# Mutating an antibody Fv against septation protein SpoVG

The target is the bacterial septation protein SpoVG, whose residues carry no prefix: MVESSEIQVARLFRVGKEGSKLKAFVDLSIGDSLIVKGFRVVEGEKGLFVGMPSQPGKDGKWYDAAFPTSKEKRQEISELILSAYQEEA

The starting Fv, with heavy (H:) and light (L:) chains each numbered sequentially: VH: DVQLQESGPSLVKPSQTLSLTCSVTGDSITRNSWSWIRKFPGNRLEYMGYVFKNGIEIYNPSLKSRISITRDTSKNQYYLDLNSVTTEDTATYYCANINLEYWGQGTLVTVSA VL: DIVLTQSPATLSVTPGNSVSLSCRASQSVDIALHWYQQKSHESPRLLIKYDDYLESGIPSRFRGRGRGTRFRLSINSVETEDFGMYFCQQDSGSYFTFGGGTKLEIK

Folding the sequences together gives this model.
Amino acid sequence: MVESSEIQVARLFRVGKEGSKLKAFVDLSIGDSLIVKGFRVVEGEKGLFVGMPSQPGKDGKWYDAAFPTSKEKRQEISELILSAYQEEA
Amino acid sequence: DVQLQESGPSLVKPSQTLSLTCSVTGDSITRNSWSWIRKFPGNRLEYMGYVFKNGIEIYNPSLKSRISITRDTSKNQYYLDLNSVTTEDTATYYCANINLEYWGQGTLVTVSA
Amino acid sequence: DIVLTQSPATLSVTPGNSVSLSCRASQSVDIALHWYQQKSHESPRLLIKYDDYLESGIPSRFRGRGRGTRFRLSINSVETEDFGMYFCQQDSGSYFTFGGGTKLEIK
């Protein structure tokens, strides 16, 4: 049985310029065993939100490569990432 | 402003350990992840490895048995140790943040008998 | 290992003309490809991140394009300050790699 893993922001790479919706790429560490790359911080109409890592399918549509198992876990991950983004480096 | 500066010997003998220090100013090393890169004669760049802010270390597989990247948060410094060097390790060594946005000036290390 | 192959190795250009530098990856890196410039006696300088996002302070004559395995760096109307080495770098894999570089020199 695997114990709960600590999820941390491993890397935050700011990319946005003025007027760009995409603000940063973020990688998360899961304990000391796994890095999940490709989370995004995006400016939407209702403020900043977090995009999940995704890959294009052969049909040109985007599919999540990693995703939270519940709405509550998505919210926790998003808050972690947005807190790191909003903290000045 | 974040600034990085490499320091250490400019000449190391074969079979010895190359030890370098990166001094970071303008940011705490615990708030970021930090890397080492080297440039060989002939302008080839090699990413050597990095240490995460939580202490996890990721190394280039070609160096894994010889490389160590460590840090001292009280001095705001991080370090490169490269064991068992040969003349093929002659290069300019750079420290940088993980995103390679901020680079030190680089320090040339020559491995020669 | 994700191998990045840059071509040409050397590109000679008259200032005012435009150039395009190539970087090909051995497997897809999606958009996780970045471009660096290194002039003589200087540290590398980040130009472009994640394919087409210019780093602050980089002139708009620099432009990235690509996705997956094929990437290009374009320099519109090359200026004398642009001569030097150009490297691509990927951070898609478990560790990062650089291309072999393209030397941009005056014709």

Every structure and binding outcome here comes from computation, and none from experiment.

## H:N99F and L:Y50H

Does predicted binding rise after H:N99F and L:Y50H? No, it falls far below the starting design, which remains the reference.

H:N99 in CDR-H3 hydrogen-bonds to R11 and the backbone of L12, while L:Y50 in CDR-L2 rests against F13, V15 and F25. Phenylalanine cannot make those hydrogen bonds, and histidine is smaller and more polar than tyrosine. Either could matter, but the variant cannot be placed reliably on the target, so its contacts are unknown.

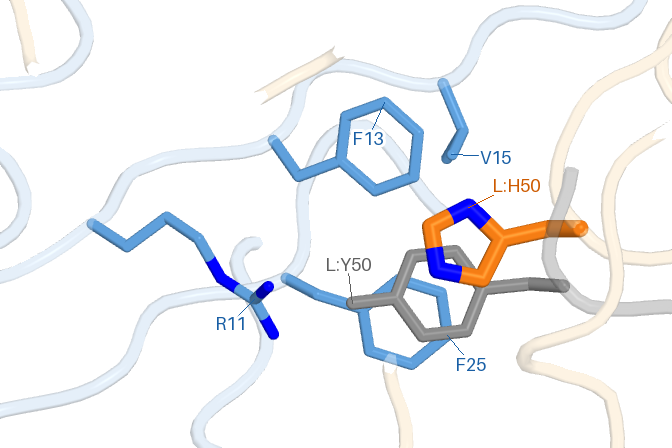
L:Y50H near R11, F13, V15 and F25, with the old side chain in gray, the new in orange and target residues in blue. Throughout, dashed lines are the polar contacts of just the one model drawn; only those that persist from model to model count as bonds in the text.

## H:N99W and L:D91Y

Is it true that H:N99W with L:D91Y would impair recognition of the target? True, the prediction is a severe impairment.

L:D91 in CDR-L3 forms a salt bridge with R11, the same arginine that H:N99 holds. Large aromatic rings now replace both small polar side chains. No dependable pose emerges, though crowding and lost polar partners around R11 are plausible causes.

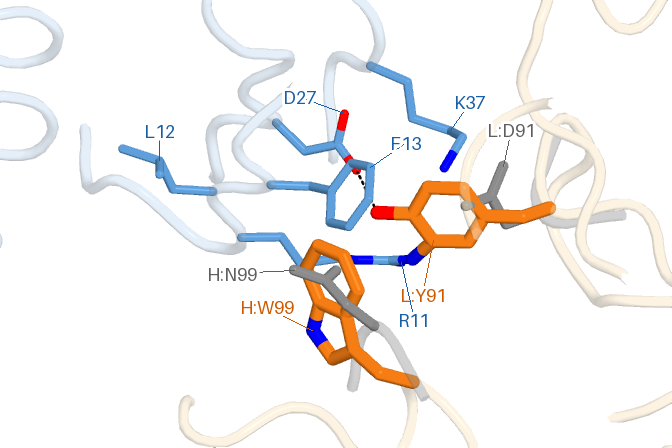
H:N99W and L:D91Y beside R11, L12, F13, D27 and K37.

## L:Y50F and L:S92R

Would the variant with L:Y50F and L:S92R bind better or worse than the reference? Better, by prediction, and it becomes the new reference.

L:F50 keeps the contacts with F13, V15 and F25, so this nonpolar patch appears not to need the tyrosine hydroxyl. In CDR-L3, L:R92 only grazes K37, as the serine did. These contacts do not explain the gain or show which mutation supplies it.

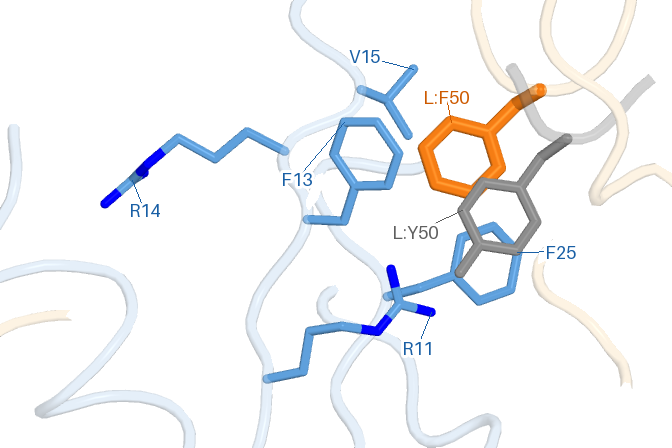
L:Y50F with R11, F13, R14, V15 and F25.

## H:K53Y and L:F50L

Does modelled binding rise after H:K53Y and L:F50L? No, it falls.

In CDR-H2, H:K53 hardly reaches V9, whereas the tyrosine lies along Q8, V9 and A10 and hydrogen-bonds to the V9 backbone. L:L50, however, keeps F13 and F25 but lets go of V15. Although L:Y53 gains F25, both H:E101 and L:K49 leave F13, and H:S33 loses its hydrogen bond to the A10 backbone. Leucine may cover the patch less well than a ring, but the mutations' effects cannot be separated.

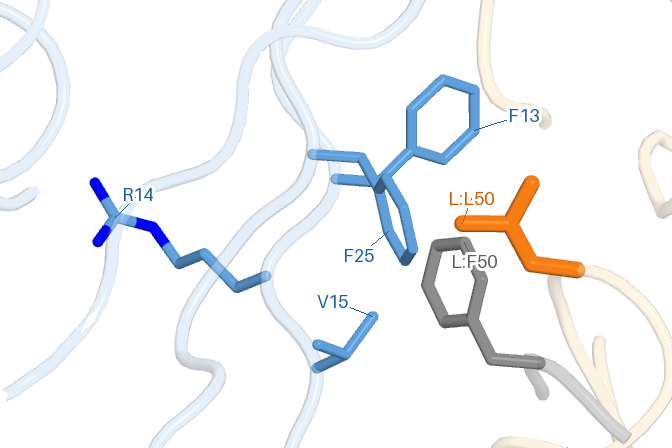
L:F50L against F13, R14, V15 and F25.

## L:D52E

Would L:D52E impair recognition of the target? No, predicted recognition improves, and this variant takes over as the reference.

The mutation lengthens an acidic CDR-L2 side chain by a methylene group. Neither aspartate nor glutamate touches the target consistently, so the contacts leave the improvement unexplained.

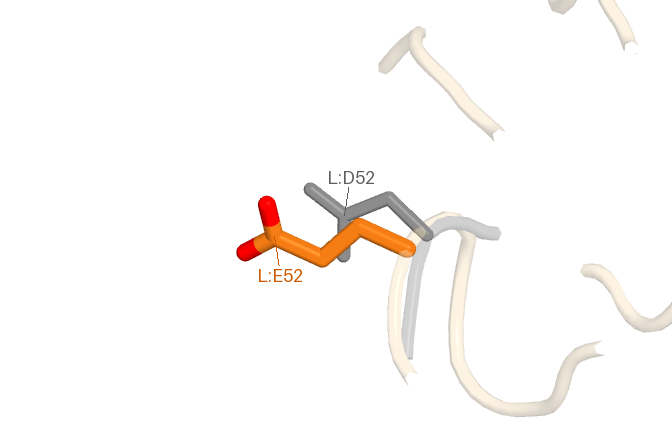
L:D52E, with no target residue near enough to be drawn.

## L:Y95F and L:F96Q

Is the variant with L:Y95F and L:F96Q expected to bind better or worse than the reference? Better, and both mutations are carried forward.

CDR-L3 position L:95 makes no lasting target contact with either ring. L:F96 leans on R11, while the glutamine only brushes it. Elsewhere, H:N54 gains a hydrogen bond to Q8, L:R67 meets W62, and L:Y53 trades K17 for L22. H:N99 stops packing against R11. The benefit may come from a small resettling of the interface, and neither mutation can claim it alone.

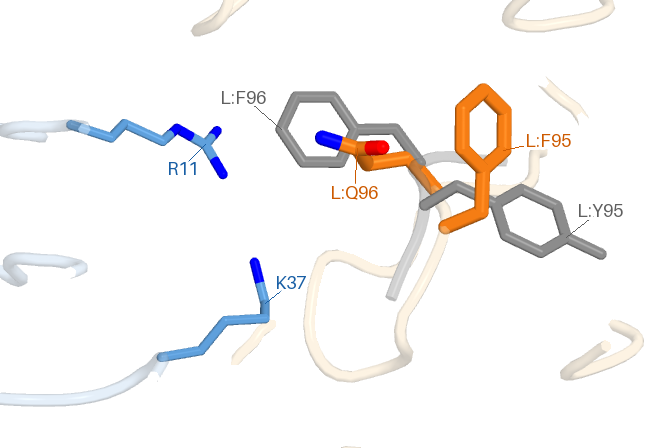
L:F96Q and L:Y95F near R11 and K37.

## L:F50Y

Does computed binding rise after L:F50Y? No, it stays about level, and the reference keeps phenylalanine.

The restored tyrosine covers F13, V15 and F25 just as phenylalanine does, so the hydroxyl seems to matter little. This suggests that L:S92R supplied the gain when it arrived with L:Y50F, although the background has since changed.

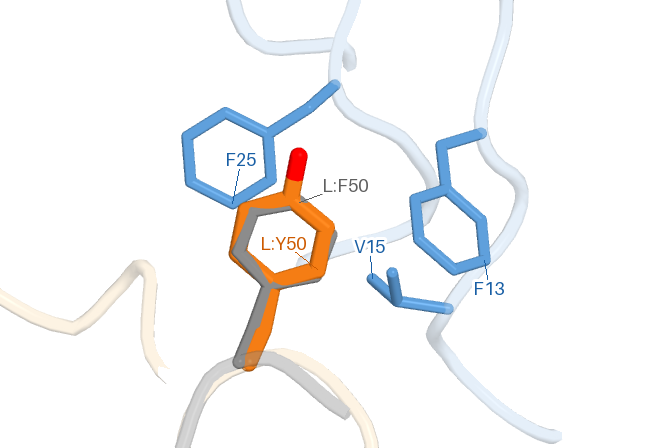
L:F50Y facing F13, V15 and F25.

## H:I98K

Is it true that H:I98K would impair recognition? True, modelled recognition is far worse.

H:I98 in CDR-H3 lies against R11. Lysine keeps that contact but brings a positive charge close to both R11 and K37. Arginine has a nonpolar stem that a compact hydrophobic residue can suit, so giving up isoleucine probably costs something, with repulsion adding to the penalty.

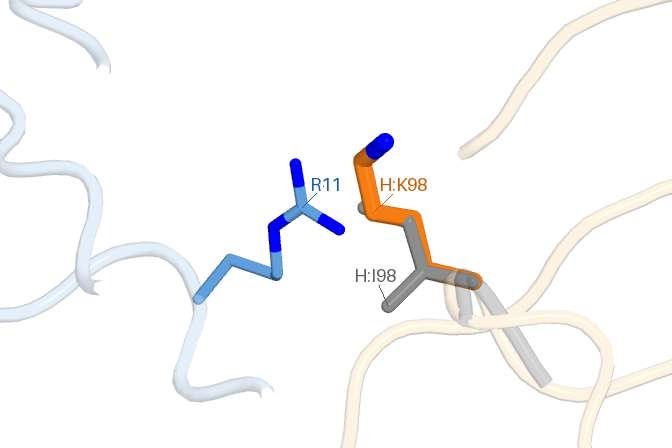
H:I98K next to R11.

## L:D91E

Would the L:D91E variant bind better or worse than the reference? The prediction is worse.

In the reference, L:D91 forms salt bridges with R11 and K37, plus a backbone hydrogen bond to K37. Glutamate keeps the salt bridges but loses that hydrogen bond and approaches the negative D27. L:L46 gains contact with F13, while L:D30 leaves W62. The site appears to select for length as well as charge.

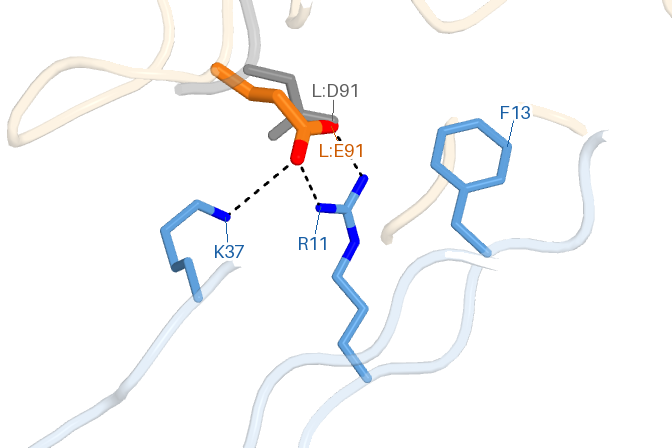
L:D91E among R11, F13 and K37.

## H:I98D and L:D30V

Does predicted binding rise after H:I98D and L:D30V? No, it drops sharply.

H:D98 touches R11 but forms no salt bridge with it. In CDR-L1, L:V30 keeps W62 and adds P56, yet gives up the aspartate's salt bridge with R40. The hydrogen bonds from H:N99 to R11 and from H:N54 to Q8 also disappear, as does the contact of H:E101 with F13. Either mutation could be responsible.

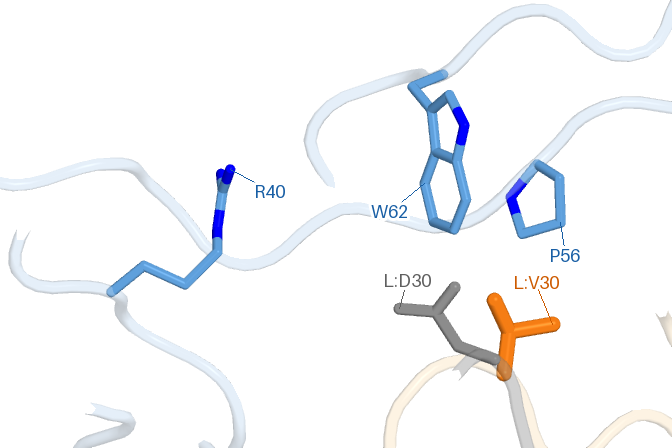
L:D30V beside R40, P56 and W62.

## H:I98W and L:D91V

Would H:I98W with L:D91V impair recognition of the target? Yes, a large impairment is predicted.

Both positions border R11. Tryptophan is much bulkier than isoleucine, and valine cannot form the aspartate's salt bridges with R11 and K37. The modelled complex is too uncertain to read contacts from, so crowding and lost charge pairing remain guesses.

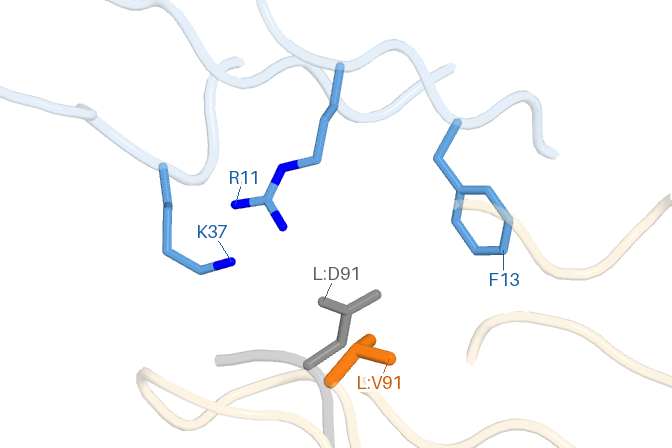
L:D91V near R11, F13 and K37.

## H:N99D and L:G93Y

Should the variant with H:N99D and L:G93Y bind better or worse than the reference? Far worse, according to the prediction.

H:D99 forms a salt bridge with R11 and stays on F13, but the hydrogen bond to the L12 backbone is gone. Asparagine's amide can donate a hydrogen bond, which a carboxylate cannot, and that may matter more than added charge. L:Y93 in CDR-L3 only skims K37, like the glycine, though replacing glycine could strain the loop. H:N54 packs against Q8, while H:E101 leaves F13 and L:D30 leaves W62.

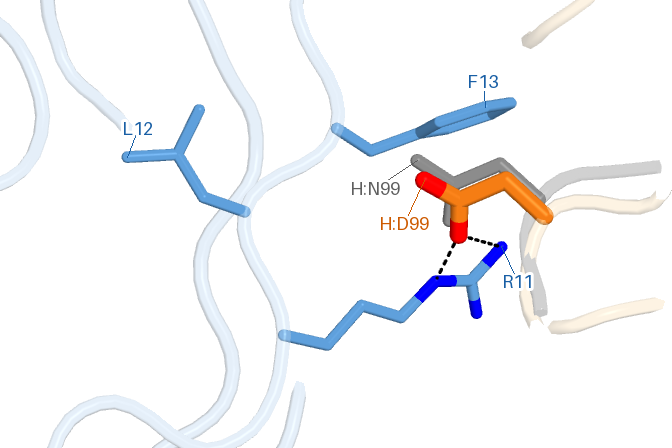
H:N99D with R11, L12 and F13.

## L:D91L

Does modelled binding rise after L:D91L? No, it falls steeply.

Leucine keeps the backbone hydrogen bond to K37 and reaches F13, but the salt bridges with R11 and K37 vanish. H:N99 also loses its hydrogen bond to R11, and H:E101 and L:K49 slip off F13. New contacts, including a salt bridge from L:E52 to K17, do not compensate. Together with the milder loss from glutamate, this suggests that L:91 needs a negative charge, best held on a short side chain.

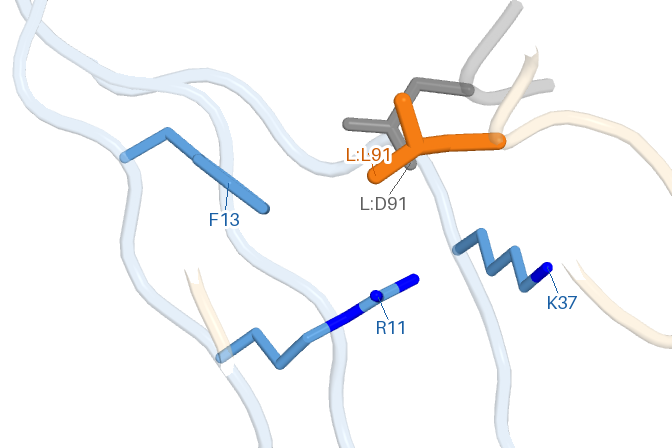
L:D91L among R11, F13 and K37.

## L:F50Y and L:Y53F

Is it true that L:F50Y with L:Y53F would impair recognition? Not true; predicted recognition holds roughly steady, and the reference is unchanged.

L:Y50 again covers F13, V15 and F25. L:F53 keeps the tyrosine's contacts with the target loop residues V15, G16 and L22, and adds S20. Both CDR-L2 positions seem to work through their rings, with the hydroxyl optional.

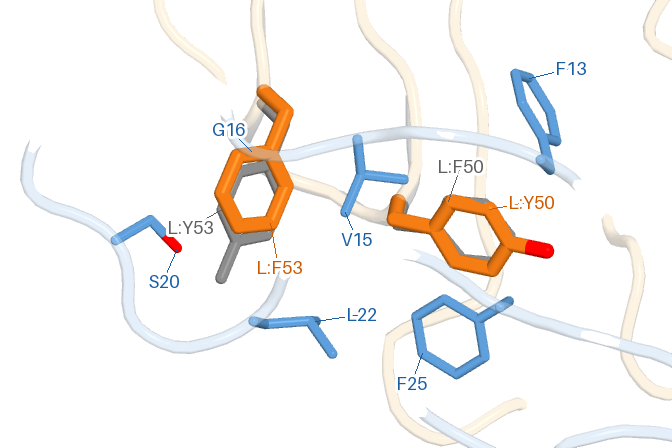
L:Y53F and L:F50Y against F13, V15, G16, S20, L22 and F25.

## H:S33N and H:F52Y

Would the variant with H:S33N and H:F52Y bind better or worse than the reference? Neither; it is computed to be about the same and is not carried forward.

H:S33 in CDR-H1 makes only marginal contact with A10, whereas the longer asparagine hydrogen-bonds to its backbone. H:Y52 in CDR-H2 sits on A10 and I35 as phenylalanine did. The added hydrogen bond may merely replace one with water.

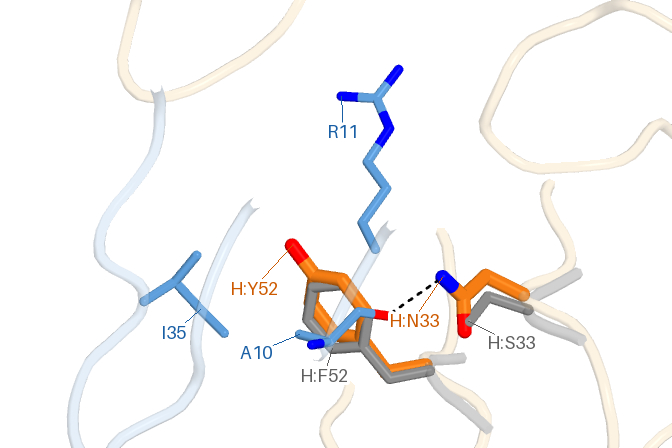
H:F52Y and H:S33N near A10, R11 and I35.

## H:I98D and L:R92W

Does predicted binding rise after H:I98D and L:R92W? No, it falls a long way.

H:D98 touches R11 and makes a backbone hydrogen bond to it, again without a salt bridge. L:R92 hydrogen-bonds to the S54 backbone in the reference, and tryptophan exchanges this for a glancing contact with K37. L:Y53 gains K17 while L:D30 loses W62. The blame cannot be divided, but every variant that replaces H:I98 fares badly, whichever charge it brings.

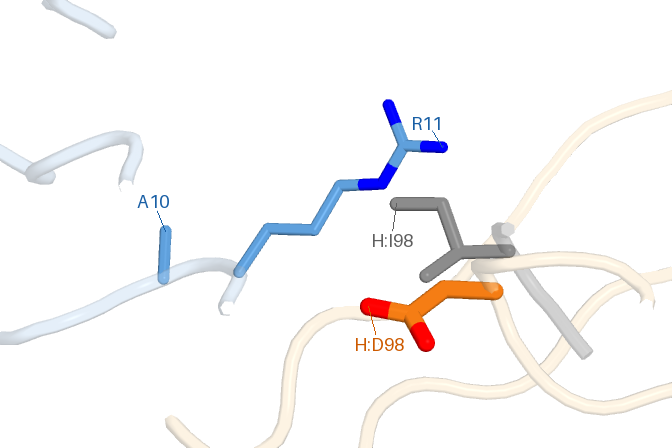
H:I98D beside A10 and R11.

## H:F52Y and H:N99R

Would H:F52Y with H:N99R impair recognition of the target? Yes, it is predicted to suffer greatly.

H:Y52 keeps A10 and I35 and also reaches R11. H:R99 stays on F13 but loses the hydrogen bonds to R11 and the L12 backbone. H:E101, L:H34 and L:K49 all leave F13, and new contacts from H:N54 to Q8 and L:G93 to K37 do not make up for it. Since H:F52Y was tolerated alongside H:S33N, the likelier cause is the loss of the small amide at H:99.

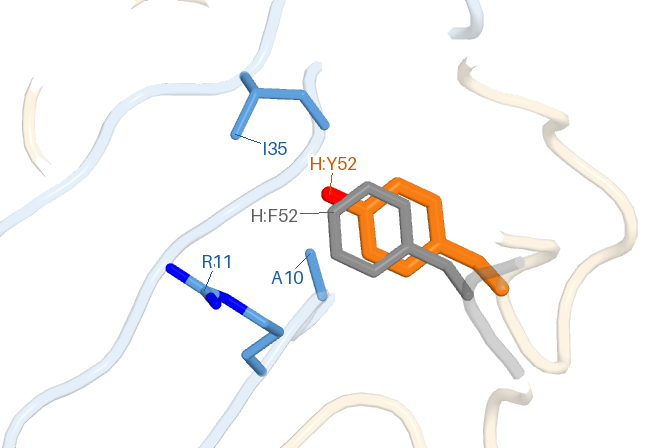
H:F52Y with A10, R11 and I35.

## The final design

The best design carries L:Y50F, L:D52E, L:S92R, L:Y95F and L:F96Q. It is predicted to bind far better than the start, and its interface is modelled with confidence.

Its sequence is: VH: DVQLQESGPSLVKPSQTLSLTCSVTGDSITRNSWSWIRKFPGNRLEYMGYVFKNGIEIYNPSLKSRISITRDTSKNQYYLDLNSVTTEDTATYYCANINLEYWGQGTLVTVSA VL: DIVLTQSPATLSVTPGNSVSLSCRASQSVDIALHWYQQKSHESPRLLIKFDEYLESGIPSRFRGRGRGTRFRLSINSVETEDFGMYFCQQDRGSFQTFGGGTKLEIK

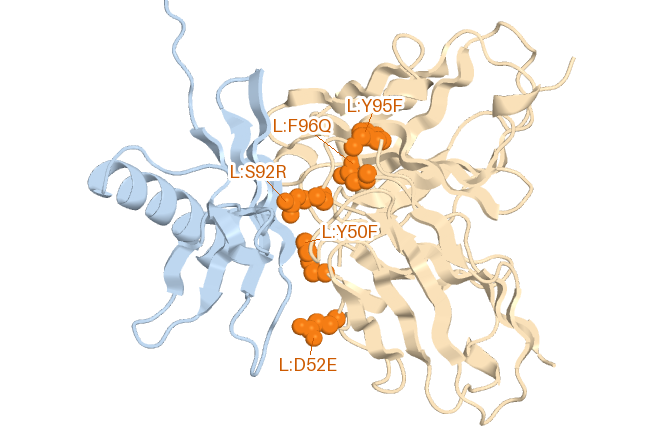
The whole final complex, with the target in pale blue, the binder in pale orange and side chains that differ from the start as orange spheres.

## What SpoVG wants from a binder

The predictions favor a close fit around the strand residues R11, F13 and K37. They prefer a short acid at L:91 to pair with R11 and K37, a compact hydrophobic residue at H:98 against R11, and asparagine at H:99 to hydrogen-bond with R11 and the L12 backbone. The evidence is most direct for L:91 and H:98, because H:99 is never mutated alone.

Aromatic rings suit the nonpolar surfaces: L:50 on F13, V15 and F25, L:53 on V15, G16 and L22, and H:52 on A10 and I35. Phenylalanine and tyrosine appear about equally acceptable at each. Toward the edge, the favored design pairs L:D30 with R40 and L:R92 with the S54 backbone. Glutamate at L:52 and the combination of L:F95 and L:Q96 also help, though they make little direct contact.

The predictions argue against bulk or positive charge beside R11, against lengthening or neutralizing L:D91, and against assuming that an extra acid near R11 will help. They also disfavor variants that pull the surrounding side chains off F13, even when new contacts appear elsewhere.